Researcher: How does the starting nanobody sit on its target, an XRE family transcriptional regulator from Pseudomonadota?

Target sequence: MGEAMSDGKMVPPPEQVKATREAIQIVLGLKITAAQDWCAAALHTSRRSFQQWETGDRSMHPAFFELLKIKVALIEHT

Starting nanobody: QVQLQESGGGLVQAGGSLRLSCAASGSLDGLGFLGWYRQAPGKQRELVAVILGRARGQADSVKGRFTISRDNAKNTVYLQMDSLRPEDTAVYYCNAEGLSHGYTNYWGQGTQVTVSS

The predicted pose of the binder on its target:
């Protein structure tokens, strides 16, 4: 895991944020922006903020990333 | 700390099959994300198949041809690759993520798959 800092906690690397969104595209059959919208909605934030976390223009707080992973883990298919 | 080791790569003719294995040094139970990525020379690494909780799937480029699975007793993740094409030639990487004790992320060293025409 990377050594980026936010409040002294491990910050998810931008590539891991992107990889999580890509996994959501695969399991839900969504295009890129729809998957970004799904992630943003899950975190009660905007698509722009989520995109900035994917590119590294903003650091994603580890709590948001862990919440995202929890919500992704609850995805079920019929 | 979990270590991942891929195996099963090699040279295969187009239309053939290979099964990749990713052996984990510990239990898979705490790892809610299990994935296979590939990277061809000069290209970016791409996710090709994933198990995410109880859901699983594969990227469109390999849909219907690749299947991801897991064997918890052996702590191993598999990628069954059928109907292989030359464009599937790449280094394949196993990835696992867990949340049991905070976020963790593990990568294997990669295994080469070469598909000849």
């Amino acid at each position: 895991m990377g050594e980026a800092m936010s409040d002294g906690k491990m910050v998810p690397p931008p590539e891991q944020v992107k990889a999580t969104r890509e996994a959501i595209q695969i399991v839900l059959g969504l295009k890129i922006t729809a998957a970004q919208d799904w992630c943003a909605a899950a975190l009660h934030t905007s698509r722009r903020s989520f995109q900035q976390w994917e590119t590294g223009d903003r650091s994603m707080h580890p709590a948001f990333f862990e919440l995202l992973k929890i919500k992704v883990a609850l995805i079920e298919h019929t | 700390q979990v270590q991942l080791q891929e195996s099963g790569g090699g040279l295969v003719q187009a239309g053939g099959s290979l099964r990749l294995s990713c052996a984990a040094s510990g239990s898979l139970d705490g790892l809610g994300f299990l994935g296979w990525y590939r990277q061809a020379p000069g290209k970016q690494r791409e996710l090709v198949a994933v198990i995410l909780g109880r859901a699983r799937g594969q990227a469109d480029s390999v849909k219907g041809r690749f299947t991801i699975s897991r064997d918890n007793a052996k702590n191993t993740v598999y990628l069954q690759m059928d109907s292989l094409r030359p464009e599937d030639t790449a280094v394949y990487y196993c990835n696992a993520e867990g949340l049991s004790h905070g976020y963790t992320n593990y990568w294997g060293q990669g295994t080469q798959v070469t598909v000849s025409s």

Modeller: The structures and changes in binding described here are all predicted, not measured. Numbering runs sequentially along each chain, without an antibody scheme.

The binder's F33 in CDR1, framework Y37 and L47, and V50 in CDR2 cover a target helix at A19, E22, A23 and I26. Binder L52 and A55 meet target V27 and reach V72 and H77, respectively. In CDR3, E97 forms a salt bridge with target K69, and L99 rests against K69 and I70. Binder Y103 hydrogen-bonds to target Q16 and lies against F65, E66 and K69.

Researcher: Does binding survive A55->R/L99->W intact?

Modeller: Yes, and it is predicted to improve. The long R55 trades alanine's contacts for target I75, hydrogen-bonding to its backbone and to T78. W99 lies against target K69 and V72, its backbone bonding to K69. The pose shifts: binder G53 gains a backbone bond to target E76, and binder E97 swaps its salt bridge for a bond to T20. Either larger side chain could be responsible. This candidate becomes the parent, the design on which further substitutions are made.

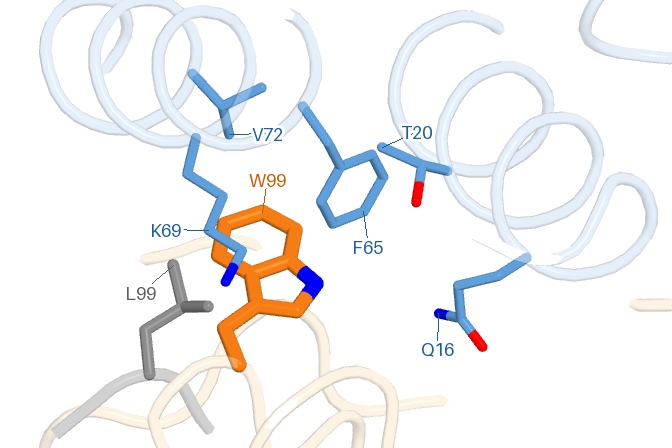
L99->W near target F65, K69 and V72, with the old binder laid onto the new pose, the old side chain gray, the new orange and target residues blue. Here and below, any dashes link polar atoms that lie close in one sampled model; the text goes by what most predictions agree on, which may be fewer bonds.

Researcher: Does R56->I/G57->Y leave the target bound more firmly than the parent does?

Modeller: No, far less firmly, by prediction. Binder R56 only grazes target V27, and G57 grazes I26 and V27. The candidate has no reliable modelled pose, so crowding by tyrosine or lost glycine flexibility is only a guess. The parent stays.

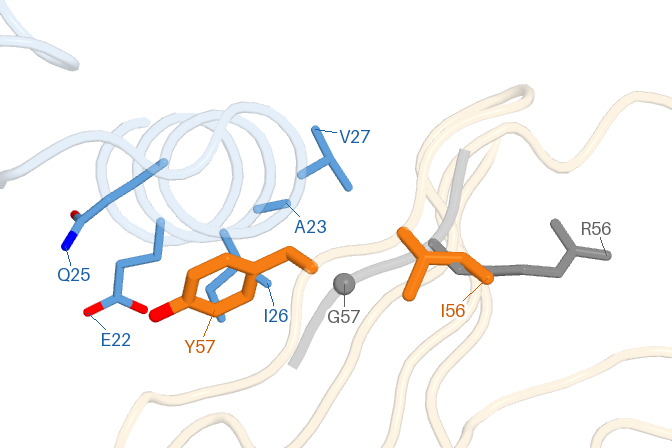
R56->I/G57->Y laid onto the parent's pose, near target A23, I26 and V27.

Researcher: Does R55->N/G57->K make the nanobody bind better?

Modeller: No, it is predicted to bind worse. The shorter N55 touches target V27 but gives up arginine's bonds to I75 and T78, and binder G53 loses its bond to E76. K57 adds contact with target I26 and V27, apparently too little to compensate.

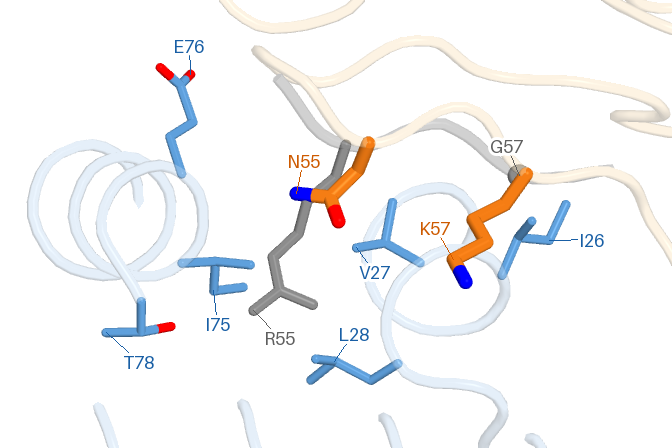
R55->N/G57->K with target I26, V27, I75, E76 and T78.

Researcher: Will the target be bound less tightly after L52->I/Y103->W?

Modeller: No, about equally tightly in the prediction. I52 keeps target V27 and V72 and exchanges I75 for A23. The parent's Y103 covers the target's M10 to P13 loop and F65, whereas W103 meets F65 and K69. The pose shifts and binder E97 regains its salt bridge, so gains may offset losses. Neither substitution is kept.

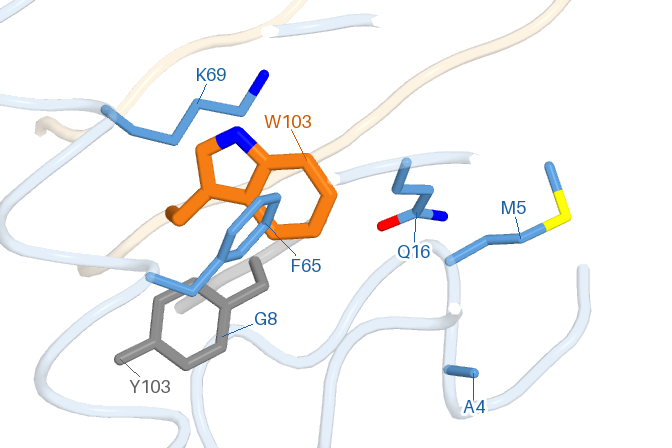
Y103->W near target Q16, F65 and K69, with the old binder laid onto the new pose.

Researcher: Is E97->Q likely to harm binding?

Modeller: No, it is predicted to help. In the parent, E97 hydrogen-bonds to target Q16 and T20, with no salt bridge. Q97 keeps the Q16 bond, while binder W99 gains contact with T20 and binder R55 loses its T78 bond. A neutral amide plausibly costs less to bury than an unpaired charge. This candidate is the new parent.

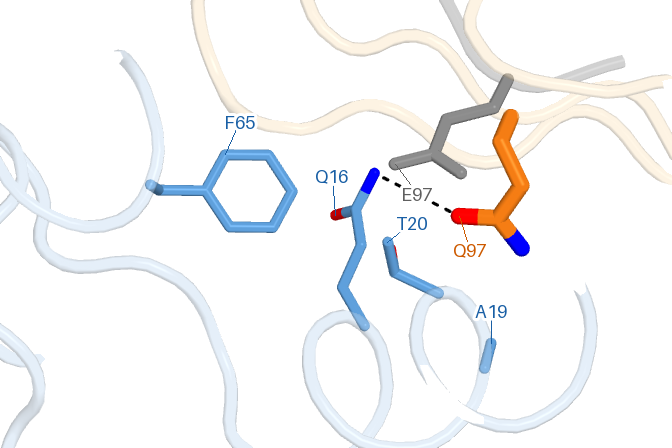
E97->Q beside target Q16, A19, T20 and F65.

Researcher: Does binding hold up under T104->L?

Modeller: No, predicted binding weakens. T104 scarcely reaches target Q16, while L104 bonds to it through the backbone. Over in CDR2, R54 loses its bond to the backbone of target E76. That may matter, but the contacts offer no clear explanation.

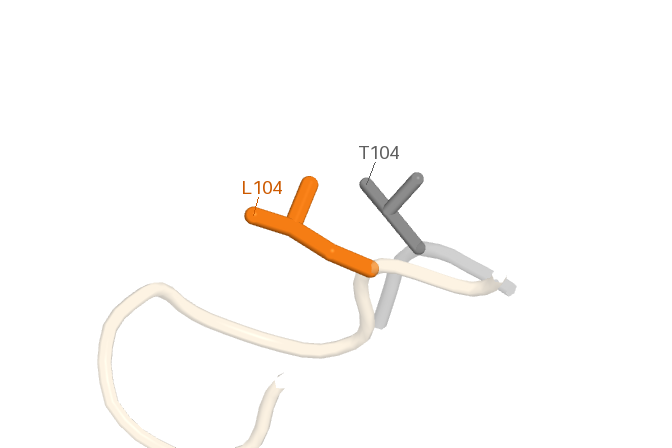
T104->L, with no target residue close enough to draw.

Researcher: I'm curious whether V50->F/G53->Y holds the target more firmly.

Modeller: No, the modelled hold is far weaker. F50 keeps valine's contacts with target A23 and I26 and adds V27. Y53 loses glycine's backbone bond to target E76 and finds no lasting partner. Binder F33 also leaves A19 and A23, and binder L52 leaves V27, suggesting that added bulk at either site spoils the fit against the helix.

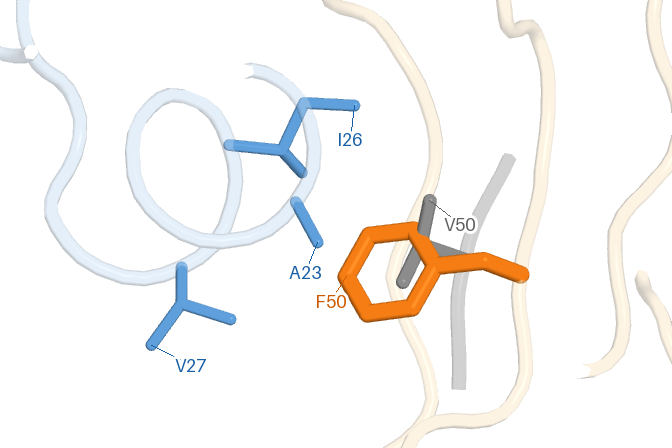
V50->F against target A23, I26 and V27.

Researcher: Does Q97->E/W99->A improve binding?

Modeller: No, computed binding is worse. E97 exchanges the bond to target Q16 for a salt bridge with K69. A99 bonds to K69 through its backbone but lacks the ring that covered target T20, F65 and K69. The salt bridge seems insufficient to repay losing the amide and ring together.

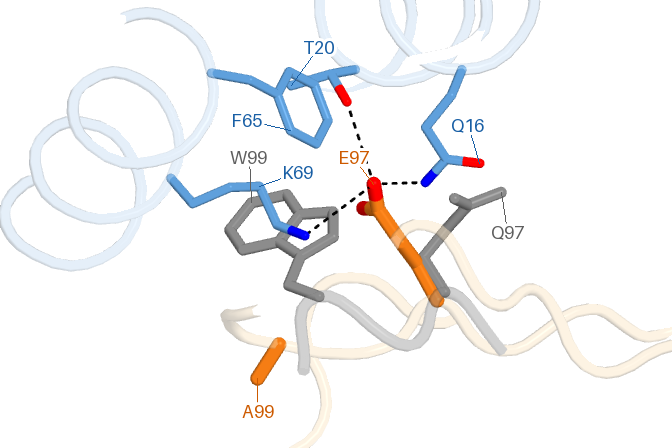
Q97->E/W99->A near target Q16, T20, F65 and K69, with the old binder laid onto the new pose.

Researcher: Will F33->R/Y103->V loosen the hold on the target?

Modeller: Yes, the predicted loss is large. R33 still meets target A19 and A23 and adds a bond to T20, but puts a charge against small nonpolar residues. V103 loses tyrosine's contacts with target V11 and Q16. The pose shifts, and binder Q97 loses its Q16 bond. Either substitution could be costly.

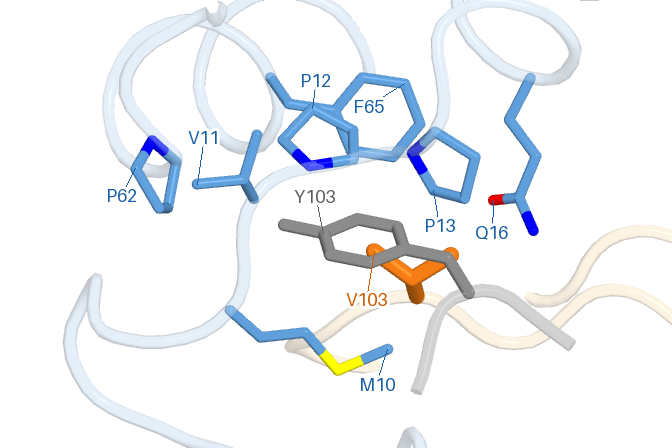
Y103->V beside target M10 to P13, Q16 and F65.

Researcher: Is L52->W/R54->T likely to be harmful?

Modeller: No, it is predicted to be about neutral. W52 leaves target V27 but stays on V72 and bonds to its backbone. T54 replaces arginine's bond to the target's E76 backbone with its own bonds to that residue. Binder F33 moves from A19 toward I24, V27 and V72. The interface seems to adapt without benefit, so the parent stays.

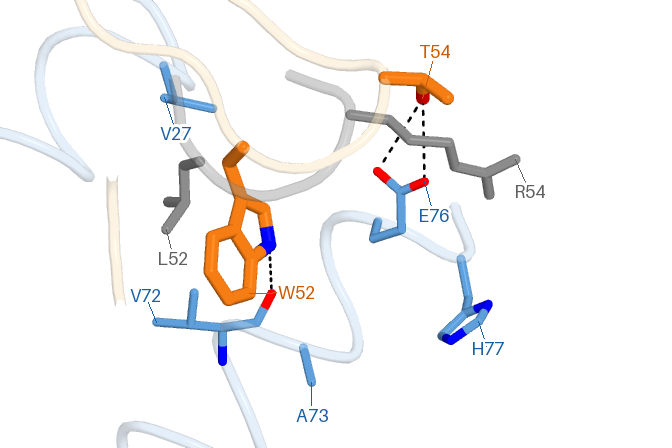
L52->W/R54->T with target V27, V72, E76 and H77.

Researcher: Does binding survive G53->S intact?

Modeller: Yes, predicted binding is about the same. Serine keeps glycine's hydrogen bond to target E76, which uses the binder's backbone and needs no side chain. Nearby, binder L52 exchanges V27 for E76. A small residue appears to fit, but it is not carried forward.

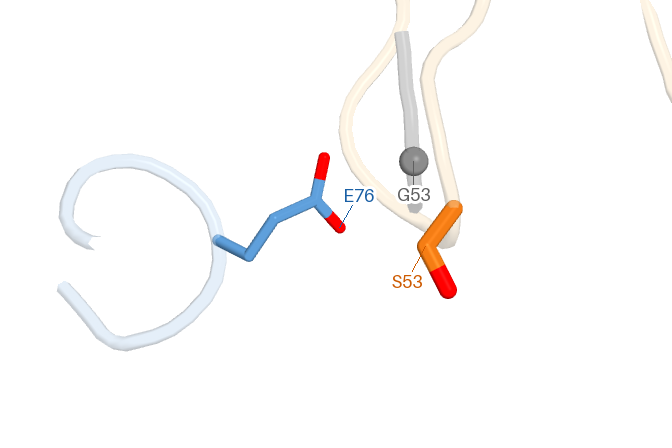
G53->S beside target E76.

Researcher: Is the target held more firmly with R54->Y/Y103->I?

Modeller: No, about as firmly in the model. Y54 gives up the bond to target E76 and leans on H77. I103 keeps target M10, P12, P13 and F65 while losing V11 and Q16. This nonpolar patch apparently accepts an aliphatic side chain, at least in this pairing. The parent is unchanged.

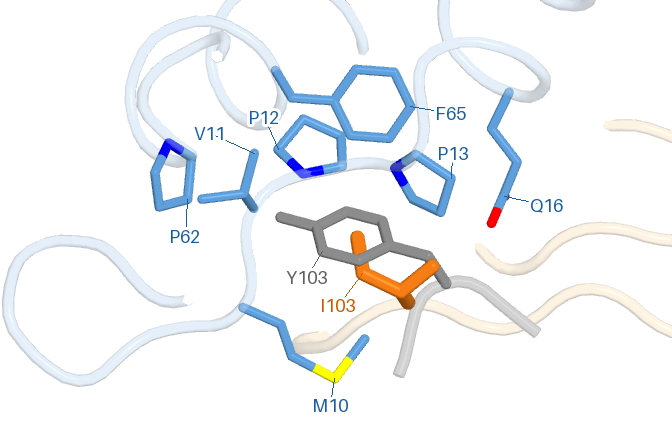
Y103->I near target M10 to P13, Q16 and F65.

Researcher: Does G57->V/T104->Y make it bind better?

Modeller: No, predicted binding falls sharply. V57 presses against target I26 and V27, which glycine only skims, while Y104 remains marginal to Q16. Binder V50 loses A23, and binder R54 and Q97 lose their bonds to E76 and Q16. A side chain at 57 may push the binder out of register, though its effect is not isolated.

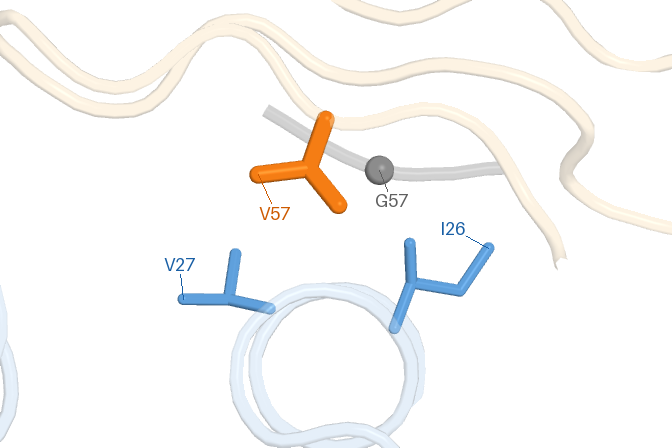
G57->V beside target I26 and V27.

Researcher: Will the target be bound less tightly after A59->L/Y103->L?

Modeller: Yes, much less tightly, by prediction. Binder position 59 hardly reaches target I26 with either residue. L103 keeps target M10, P12, Q16 and F65 but loses V11 and P13, and binder W99 comes off F65. Poorer coverage of that patch may contribute, but these modest changes do not explain so large a drop.

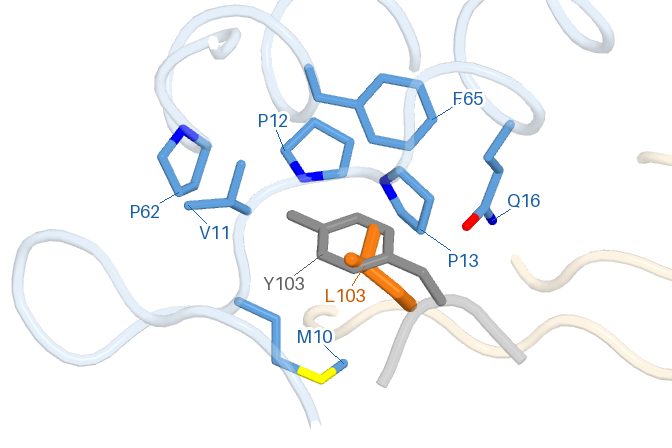
Y103->L near target M10 to P13, Q16 and F65.

Researcher: Is L31->F/T104->L likely to hurt binding?

Modeller: No, it is expected to help. Binder position 31 has no stable target contact before or after, and 104 only brushes Q16. Binder L47 and L52 gain target A23, R55 switches its backbone partner from target I75 to V27, and R54 loses its E76 bond. Since T104->L alone does worse on the same parent, F31 appears to make the difference, perhaps by reshaping the binder's loops. Both substitutions pass into the new parent.

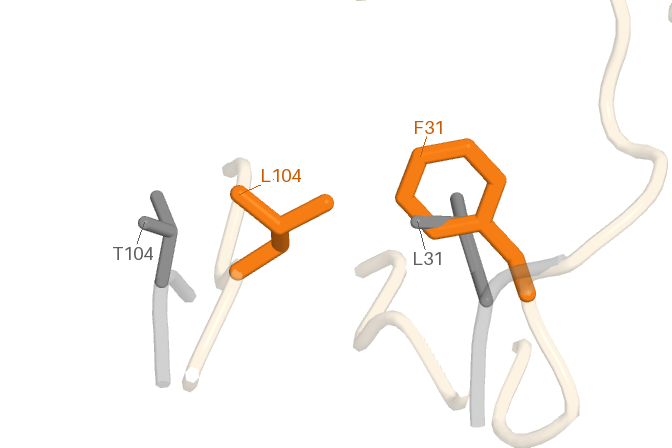
L31->F/T104->L, with no target residue near enough to draw.

Researcher: Does binding come through L104->Y/N105->H intact?

Modeller: No, it weakens in the prediction. Binder position 104 stays at the fringe of target Q16. N105 rests against Q16, whereas H105 scarcely reaches it. Losing that small polar neighbour may be the cost, although tyrosine could contribute too.

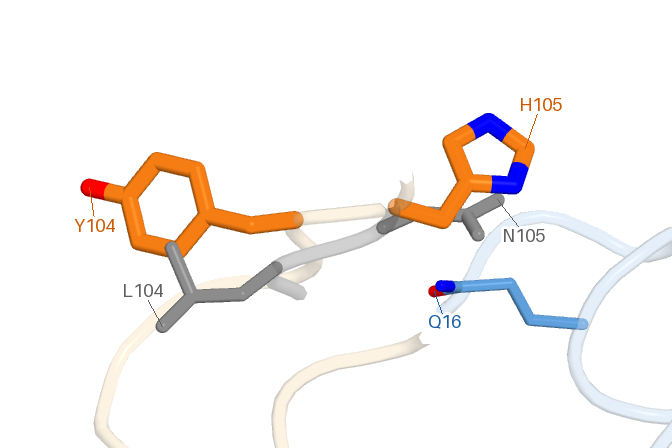
L104->Y/N105->H near target Q16.

Researcher: Does G98->D/W99->A give a firmer hold than the parent's?

Modeller: No, the predicted hold is about equal. A99 gives up tryptophan's coverage of target K69, V72 and A73, and binder Q97 loses its Q16 bond. However, D98 makes a backbone bond to K69, which glycine only grazed. Binder S100 and G102 also bond to K69 through their backbones, and H101 meets target E66. These contacts may compensate for the ring, but the parent stays.

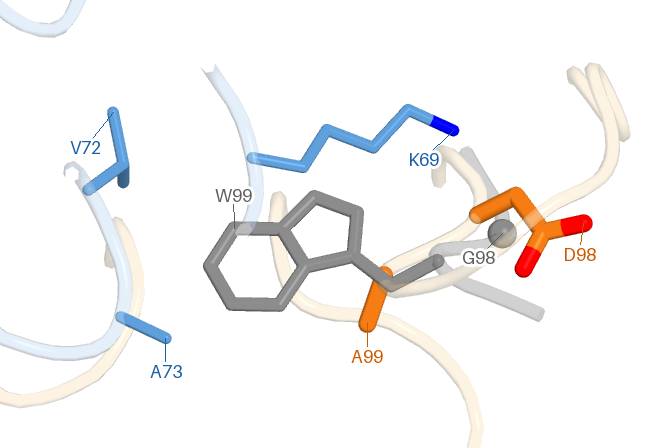
G98->D/W99->A with target K69, V72 and A73.

Researcher: Does F33->V/A59->Y strengthen binding?

Modeller: No, modelled binding is far worse. The smaller V33 keeps target A23 but loses A19, while Y59 makes fuller contact with I26 than alanine does. Binder L47 leaves A23, and R55 loses its bonds to the target backbone at V27 and E76. Reduced coverage of the helix is a plausible cause, as is bulk at 59.

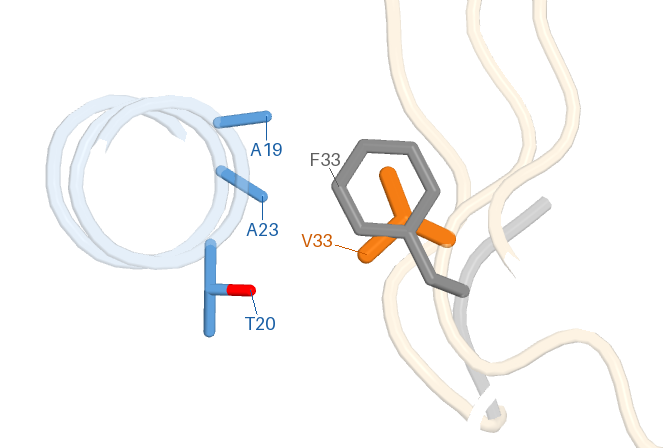
F33->V against target A19, T20 and A23.

Researcher: Will binding be looser after F33->R/A59->P?

Modeller: Yes, it is predicted to be far looser. R33 retains contact with target A19 and A23 and bonds to the A19 backbone, while P59, like alanine, only skims I26. Binder L47 loses A23, and binder R55 its E76 bond. Charge on a nonpolar surface or proline's backbone constraint could be responsible.

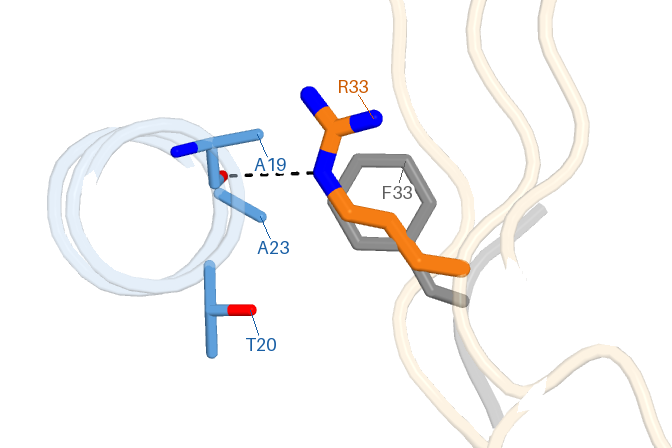
F33->R against target A19, T20 and A23.

Researcher: Which design comes out best overall?

Modeller: The one carrying L31->F/A55->R/E97->Q/L99->W/T104->L. It is predicted to bind far better than the start, with a confidently modelled interface.

Its sequence: QVQLQESGGGLVQAGGSLRLSCAASGSLDGFGFLGWYRQAPGKQRELVAVILGRRRGQADSVKGRFTISRDNAKNTVYLQMDSLRPEDTAVYYCNAQGWSHGYLNYWGQGTQVTVSS

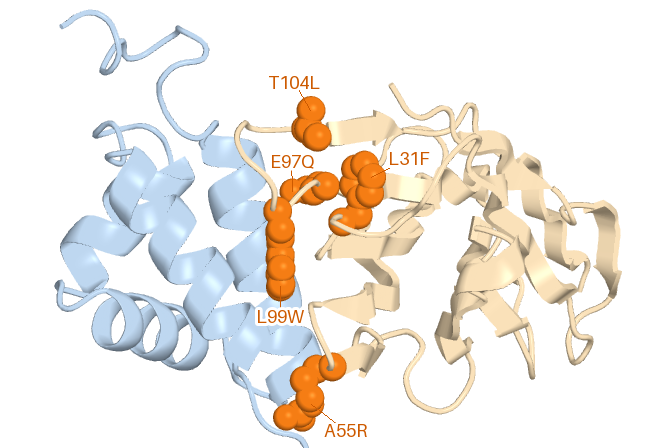
The whole final complex, with the target pale blue, the binder pale orange and side chains that differ from the start as orange spheres.

Researcher: What does this target want from a binder?

Modeller: The predictions favor nonpolar coverage of the target helix from A19 to V27, supplied by binder F33, L47, V50 and L52. Beside these, they favor a long hydrogen-bond donor, R55, that reaches the target's backbone. In CDR3, neutral glutamine at 97 facing target Q16 is the clearest single gain, and binder N105 lies against the same residue.

Binder W99 covers target K69, V72 and A73, though alanine is tolerated there alongside D98. Binder Y103 spans the target's M10 to P13 loop and F65. Tryptophan and isoleucine break even there in paired substitutions, while the valine and leucine candidates fare badly. Binder F31 with L104 also helps, apparently indirectly.

The predictions argue against replacing binder F33, G57 or A59, or enlarging 50 and 53 together, although all of that evidence comes from paired substitutions. They favor preserving the fit across both the target helix and its neighbouring loop over adding a contact that disturbs it.